Mutations in a minibinder against an XRE-family regulator

The target is a transcriptional regulator with an XRE-family HTH domain from Sphingomonadales, possibly one domain of the full protein.

Target sequence: MLQIIGATIRRLREQSGLSQEAFAQAADLDRSFYGRVERGTQNIALTTLCIVASSLKVHPSELLADLTNADISKLKPSRRRQNAAK

Starting minibinder: MSSESLKEKAERLKRKIELLMKMLDFLFYLAENEDISDEAFEFLLDILNEIFQEILEEAEEIEEEEEEEQ

Predicted starting complex, target first:
């Protein structure tokens, strides 16, 4: 789930033309922290989501929109059939 | 029950996300149109954050169930 949110944030940032570093500075966020947000390896609070959305000039719910359109099972490692032993 | 249950859990989680998005939309509508105080805004956002954290935890639980099932 955090990976989908992070991917949405990255997509919108890239559309805005800002580098990861320039965007983190504009949002007043630590660069390392922000990098983890985009990768989906950082647990984020809604306050952080709102800060990011404000800097992207979008509504915070837009950062969650891909969760409702994405197959949530896509975030899980594929349900690889481990039936080799059966 | 197993694979169907996981799909049903994922769909319930998606509905919770949609509800959270609607509540966020409304909170920001109020902030933009009613000029609520920063304190009131932060308080309401903190409540919504509790819901968001539960959603994140449920997503992690669904992921673990899929890997450990069978």
């Amino acid at each position: 789930m955090l990976q989908i949110i992070g991917a949405t944030i990255r997509r919108l940032r890239e559309q805005s033309g800002l580098s990861q570093e320039a965007f983190a500075q504009a949002a007043d966020l630590d660069r390392s922290f922000y990098g983890r947000v985009e990768r989906g390896t950082q647990n984020i609070a809604l306050t952080t989501l709102c800060i990011v959305a404000s800097s992207l000039k979008v509504h915070p719910s837009e950062l969650l929109a891909d969760l409702t359109n994405a197959d949530i099972s896509k975030l899980k490692p594929s349900r690889r059939r481990q039936n080799a032993a059966k | 029950m197993s694979s169907e249950s996981l799909k049903e859990k994922a769909e319930r989680l998606k509905r919770k996300i949609e509800l959270l998005m609607k509540m966020l939309d409304f909170l920001f509508y109020l902030a933009e149109n009613e000029d609520i105080s920063d304190e009131a805004f932060e308080f309401l956002l903190d409540i919504l954050n509790e819901i968001f954290q539960e959603i994140l935890e449920e997503a992690e639980e669904i992921e673990e169930e899929e890997e450990e099932e069978q």

All structures and binding outcomes here are computational predictions, and none has been measured.

The starting design is the first incumbent, the best design so far, on which each mutant is built. We begin with E18R, in the binder's first helix, where the glutamate rests against target T68. The mutation is predicted to be neutral, and the incumbent stays. Arginine touches the same threonine, which suggests that this contact depends little on charge.

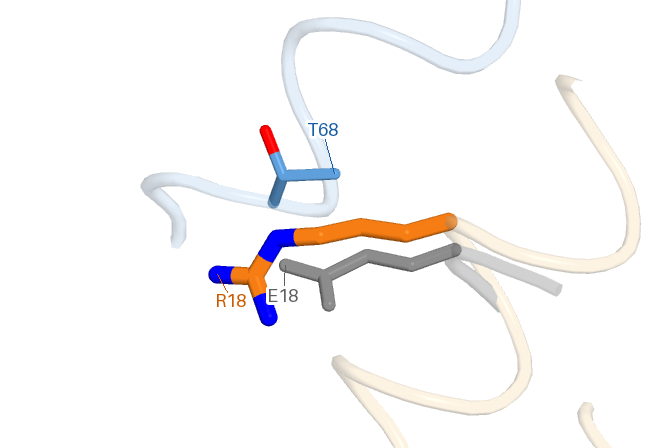
E18R beside target T68, with the old side chain in gray, the new one in orange and the target in blue. Only one of the repeated predictions is pictured each time, with dashes for its possible hydrogen bonds; the description keeps to bonds found in a majority of the models.

Next comes D25R+D35L+N49D+A59G. In the first helix, D25 hydrogen-bonds to target H59 and S61, while D35 lies in a loop with no steady target contact. In the second helix, N49 touches target A45 and L46 and bonds to the L46 backbone, and A59 meets target M1.

Computed binding goes up, and this mutant becomes the incumbent. R25 lies against target H59 without the old hydrogen bonds, D49 keeps the asparagine's contacts, L35 makes none, and G59 only grazes target M1. The contacts do not explain the gain, and no single mutation can be credited.

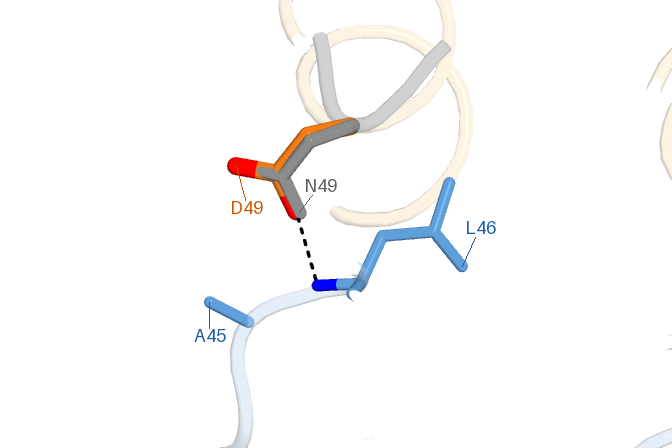
N49D with target A45 and L46.

In F28W+L45D+E66D, the original F28 covers target C50, H59 and P60, L45 sits against target L46 and T47, and E66 brushes target S73 and L75. The modelled interaction gets much weaker, so the mutant is discarded. Tryptophan loses target C50, D45 scarcely reaches the leucine's partners, and D66 just skims target K76. Binder Q53 also loses its hydrogen bond to target N43. A likely cause is the charge at 45, since a carboxylate is costly to bury against a leucine, though the bulkier tryptophan may contribute.

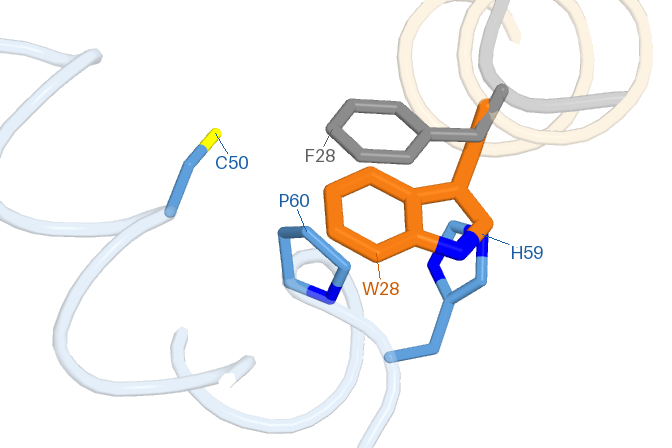
F28W with target C50, H59 and P60.

Consider R25S+I55S+L56V, where R25 contacts target H59, and I55 and L56 contact target M1 and L2, respectively. This combination is expected to reduce affinity and is not kept. S25 gains a hydrogen bond to target S61, and V56 still reaches target L2, but S55 hardly touches target M1. Binder L13 also loses target M1, although binder F52 picks it up. Smaller side chains may cover the target's hydrophobic N-terminus less well.

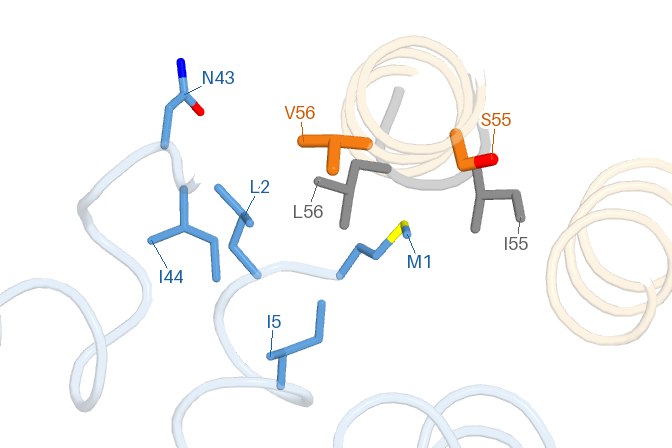
L56V and I55S near target M1, L2, I5, N43 and I44.

The mutant L6A+L13Q+L48K changes three leucines. L6 has no steady target contact, L13 lies against target M1, and L48 grazes target L46. The changes are predicted to destabilize the complex severely, and the incumbent stands. No reliable binding arrangement emerges, so new contacts cannot be assigned. Polar side chains at 13 and 48 may disrupt the hydrophobic interface or the packing between the binder's own helices.

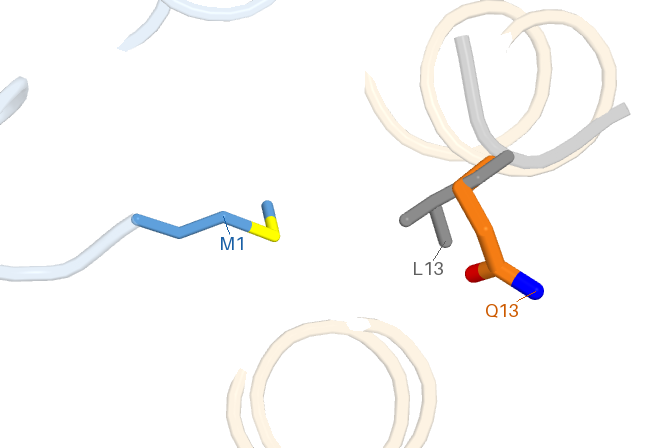
L13Q near target M1, with the mutant laid onto the incumbent's pose.

F52L alters a second-helix residue whose ring spans target I5, I44, A45, L46 and L64. Computed binding is essentially unchanged, and phenylalanine stays for now. Of those partners, leucine retains only target L46. Apparently a smaller hydrophobic side chain suffices here, and a broad set of contacts need not mean a large contribution to binding.

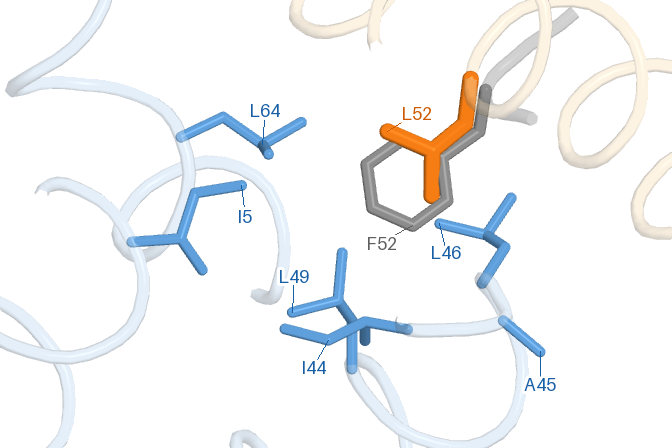
F52L with target I5, I44, A45, L46, L49 and L64.

E66A lies near the end of the second helix, where the glutamate only brushes target S73 and L75. The mutation is predicted to be beneficial and joins the incumbent. Alanine makes just a faint contact with target S73, so new packing does not account for the gain. Perhaps it helps to remove a charge that has no partner from this acidic stretch, and alanine also favors a helix.

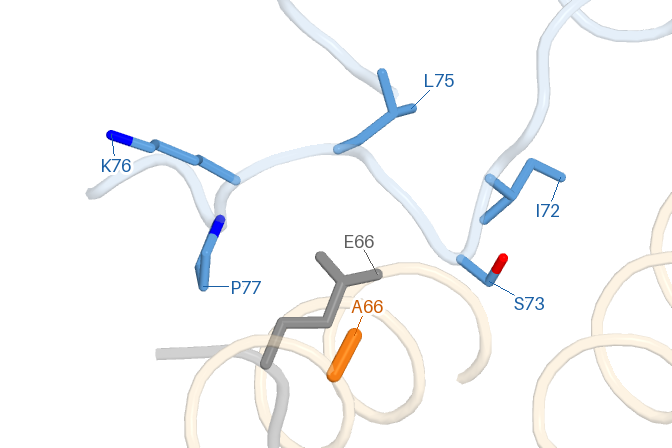
E66A beside target I72, S73, L75, K76 and P77.

K14L+E18H+M21Y runs along the first helix. K14 and E18 both touch target T68, with K14 also bonding to its backbone, and M21 nestles among target S61, L64 and A65. Computed binding goes down, leaving the incumbent in place. L14 cannot make the lysine's hydrogen bond, although H18 now bonds to that backbone. Y21 gains target T68 but loses target L64. A rigid ring may fit here less well than a flexible chain, but its effect cannot be separated from the others.

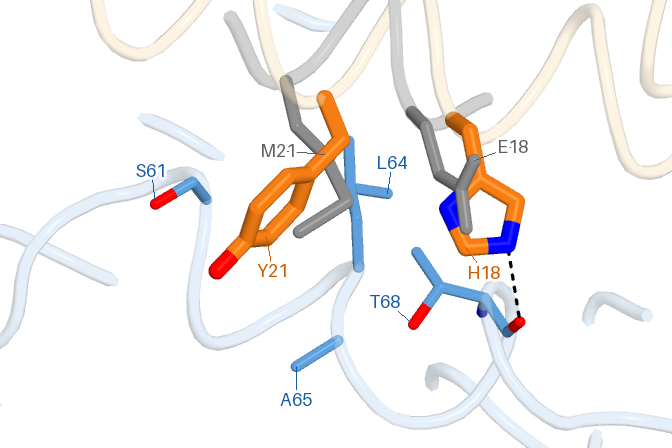
M21Y and E18H with target S61, L64, A65 and T68.

In K14Y+E18Q+L56Y+E63S, the original K14 and E18 again meet target T68, and L56 meets target L2. E63, in the second helix, hydrogen-bonds to the backbone of target M1 and lies along target L75, K76 and P77.

The set is expected to reduce affinity sharply and is dropped. Y14 shifts to target A70 and I72, Q18 nearly loses target T68, and Y56 adds target R79. S63 bonds to the backbone of target I72 and L75 instead of M1. The new contacts seemingly fail to make up for the lost bonds to target T68 and M1.

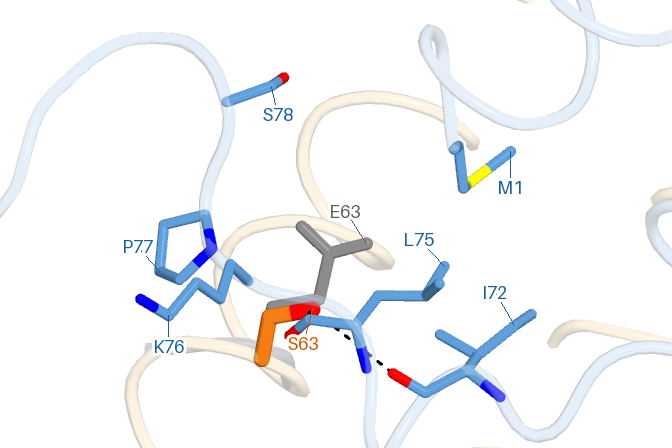
E63S with target M1, I72, L75, K76, P77 and S78.

D49E+E57D+E60Q+E63D makes conservative changes along the second helix. D49 bonds to the backbone of target L46, E57 and E60 have no steady target contacts, and E63 links target M1 to the L75–P77 loop. The mutant is predicted to be strongly deleterious and is set aside. E49 preserves its backbone bond, D57 stays clear of the target, and Q60 skims target R80. D63 loses the hydrogen bond and only brushes target M1 and L75. Aspartate has the same charge as glutamate but is one carbon shorter, so lost reach is a plausible cause.

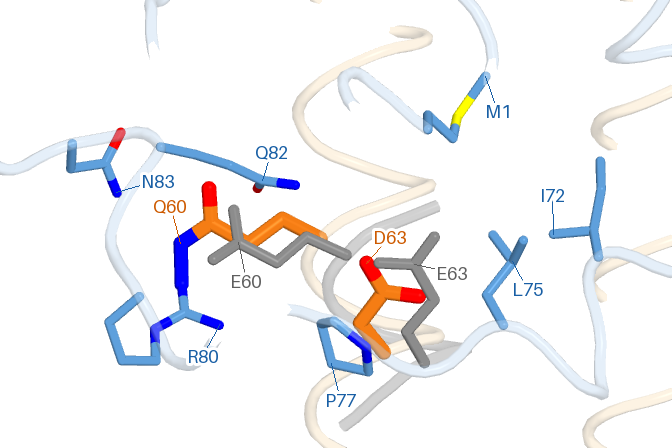
E63D and E60Q near target M1, I72, L75, P77 and R80.

E63K changes only that glutamate, with its bond to target M1 and its contacts with target L75, K76 and P77. The modelled interaction gets weaker, and E63 is retained. Lysine makes no such bond and hardly touches target M1 and L75. Together with the serine and aspartate mutants, this suggests that the position needs both length and a hydrogen-bond acceptor. A positive charge may also be unwelcome near target K76.

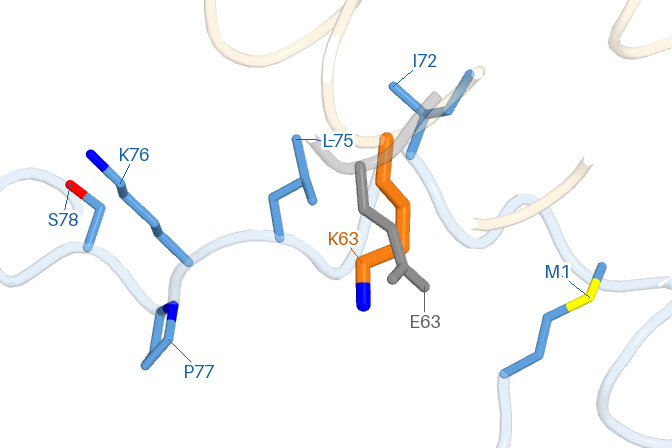
E63K with target M1, I72, L75, K76, P77 and S78.

Now take L45F+F52L+E61R, all in the second helix. L45 contacts target L46 and T47, F52 contacts target I5, I44, L46 and L64, and E61 has no steady partner on the target.

These mutations are predicted to stabilize the complex, and all three enter the incumbent. F45 keeps the leucine's partners and extends to target C50, L52 touches only target L46, and R61 makes no steady contact. Since F52L alone was predicted to be neutral earlier, wider hydrophobic coverage at 45 is an attractive explanation. It fits the poor showing of the mutant carrying L45D, but L45F is never tested alone.

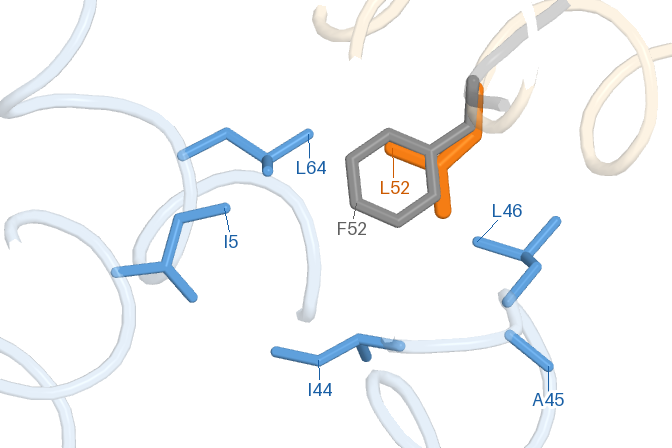
F52L with target I5, I44, A45, L46 and L64.

L6V+L13M+L24F returns to the first helix, where L6 grazes target S73, L13 touches target M1 and I72, and L24 meets target L46. Computed binding falls steeply, and the incumbent is unchanged. V6 settles against target S73, M13 loses target M1, and F24 adds target S61 and L64, while binder L20 loses target L64. The ring may crowd the center of the interface, or methionine may be a poor substitute for leucine at 13.

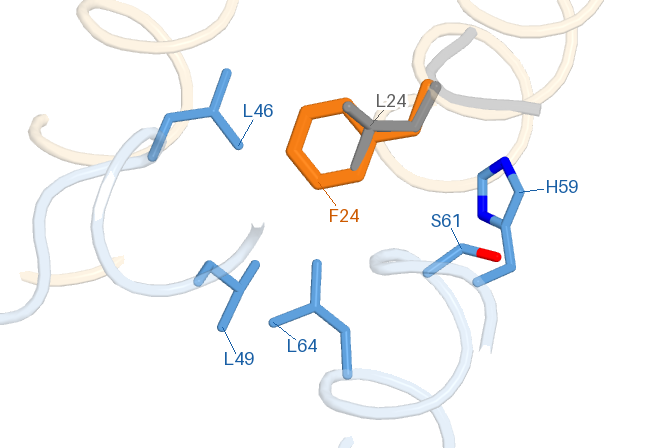
L24F with target L46, L49, H59, S61 and L64.

In L6V+E8R+M21R+L24M, the original L6 again grazes target S73, and E8 has no steady target contact. M21 sits among target S61, L64 and A65, and L24 touches target L46.

The modelled interaction is about as strong as before, so nothing is carried forward. V6 contacts target S73, and R8 stays clear. R21 keeps the methionine's partners, bonds to the backbone of target S61 and forms a salt bridge with target E62. M24 adds target P60, S61 and L64. Flexible chains thus seem tolerated at 21 and 24. Both L6V and the loss of binder L20's contact recur here, which points toward L13M or L24F as the previous mutant's problem.

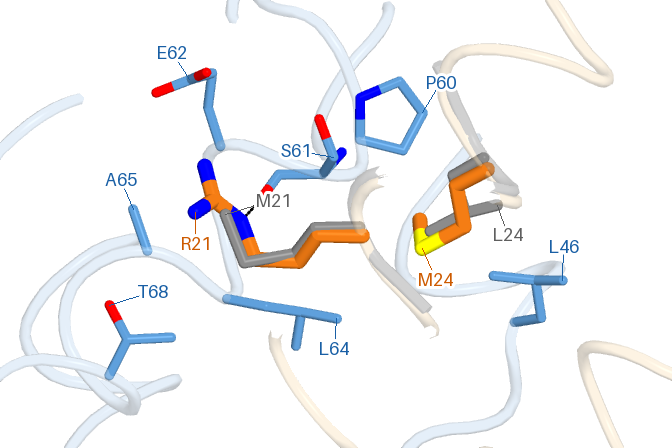
M21R and L24M with target L46, P60, S61, E62, L64, A65 and T68.

K14R+L20P+E60D+E67D involves both helices. K14 bonds to the backbone of target T68, L20 contacts target L64, E60 has no steady target contact, and E67 touches target P77. A large loss of affinity is predicted, and the mutant is rejected. R14 keeps the bond and adds target N69, D60 forms a salt bridge with target R81, and D67 still meets target P77. P20, however, has no steady target contact. Proline lacks the backbone NH that a helix relies on, so distortion of the first helix is the likeliest cause.

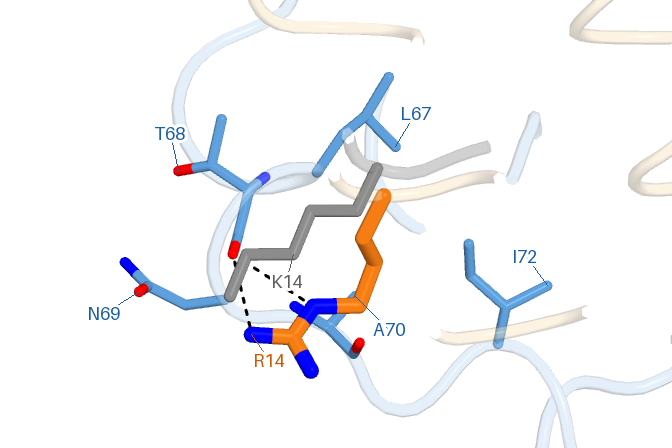
K14R with target L67, T68, N69, A70 and I72.

K9R changes a first-helix lysine with no steady target contact. Computed binding holds level, and the incumbent remains. Arginine does not engage the target either, so swapping one positive side chain for another here probably matters little.

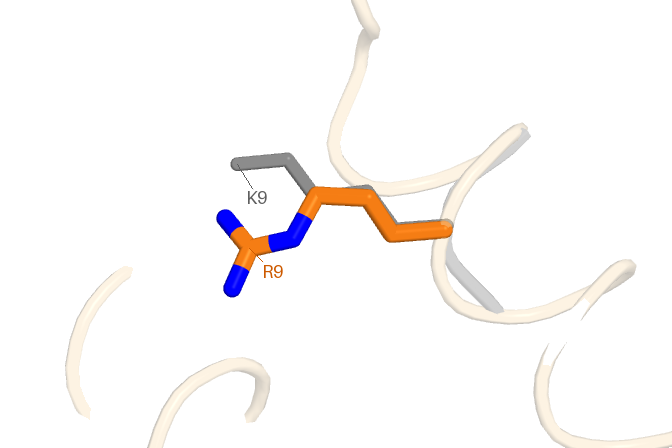
K9R, with no target residue close enough to be drawn.

The best design overall is the start with D25R+D35L+N49D+A59G+E66A+L45F+F52L+E61R. Its computed binding is far stronger than that of the start, and its interface is predicted with confidence.

Final minibinder: MSSESLKEKAERLKRKIELLMKMLRFLFYLAENELISDEAFEFLFDILDEILQEILEEGERIEEEAEEEQ

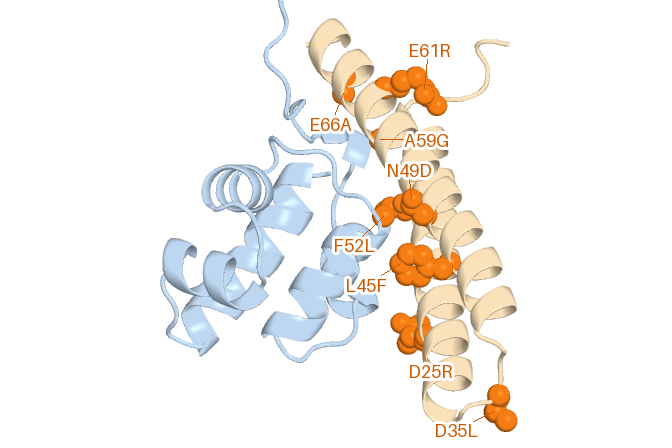
The whole final complex, with the target in pale blue, the binder in pale orange and the side chains that differ from the start as orange spheres.

For this target, the predictions favor two unbroken helices presenting a hydrophobic face. Binder L13, I17, L20, M21 and L24 cover target M1, I72, L67, L64 and L46. Binder F28 and F45 meet target C50, while F45 and L52 also meet target L46, and L56 meets target L2. Either leucine or phenylalanine appears adequate at 52.

Among polar contacts, the best supported is binder E63, whose long acidic side chain reaches the backbone of target M1. The best design also keeps hydrogen bonds from binder K14 to target T68, D49 to target L46, and Q53 to target N43 and I44. At binder position 66, alanine is favored over glutamate.

The predictions argue against lysine at binder position 63. Less certainly, because the mutations came in groups, they argue against shorter side chains at 63, polar ones at 13, 45, 48 and 55, larger rings at 21, 24 and 28, and proline within a helix. Extra contacts alone are no guarantee of stronger computed binding.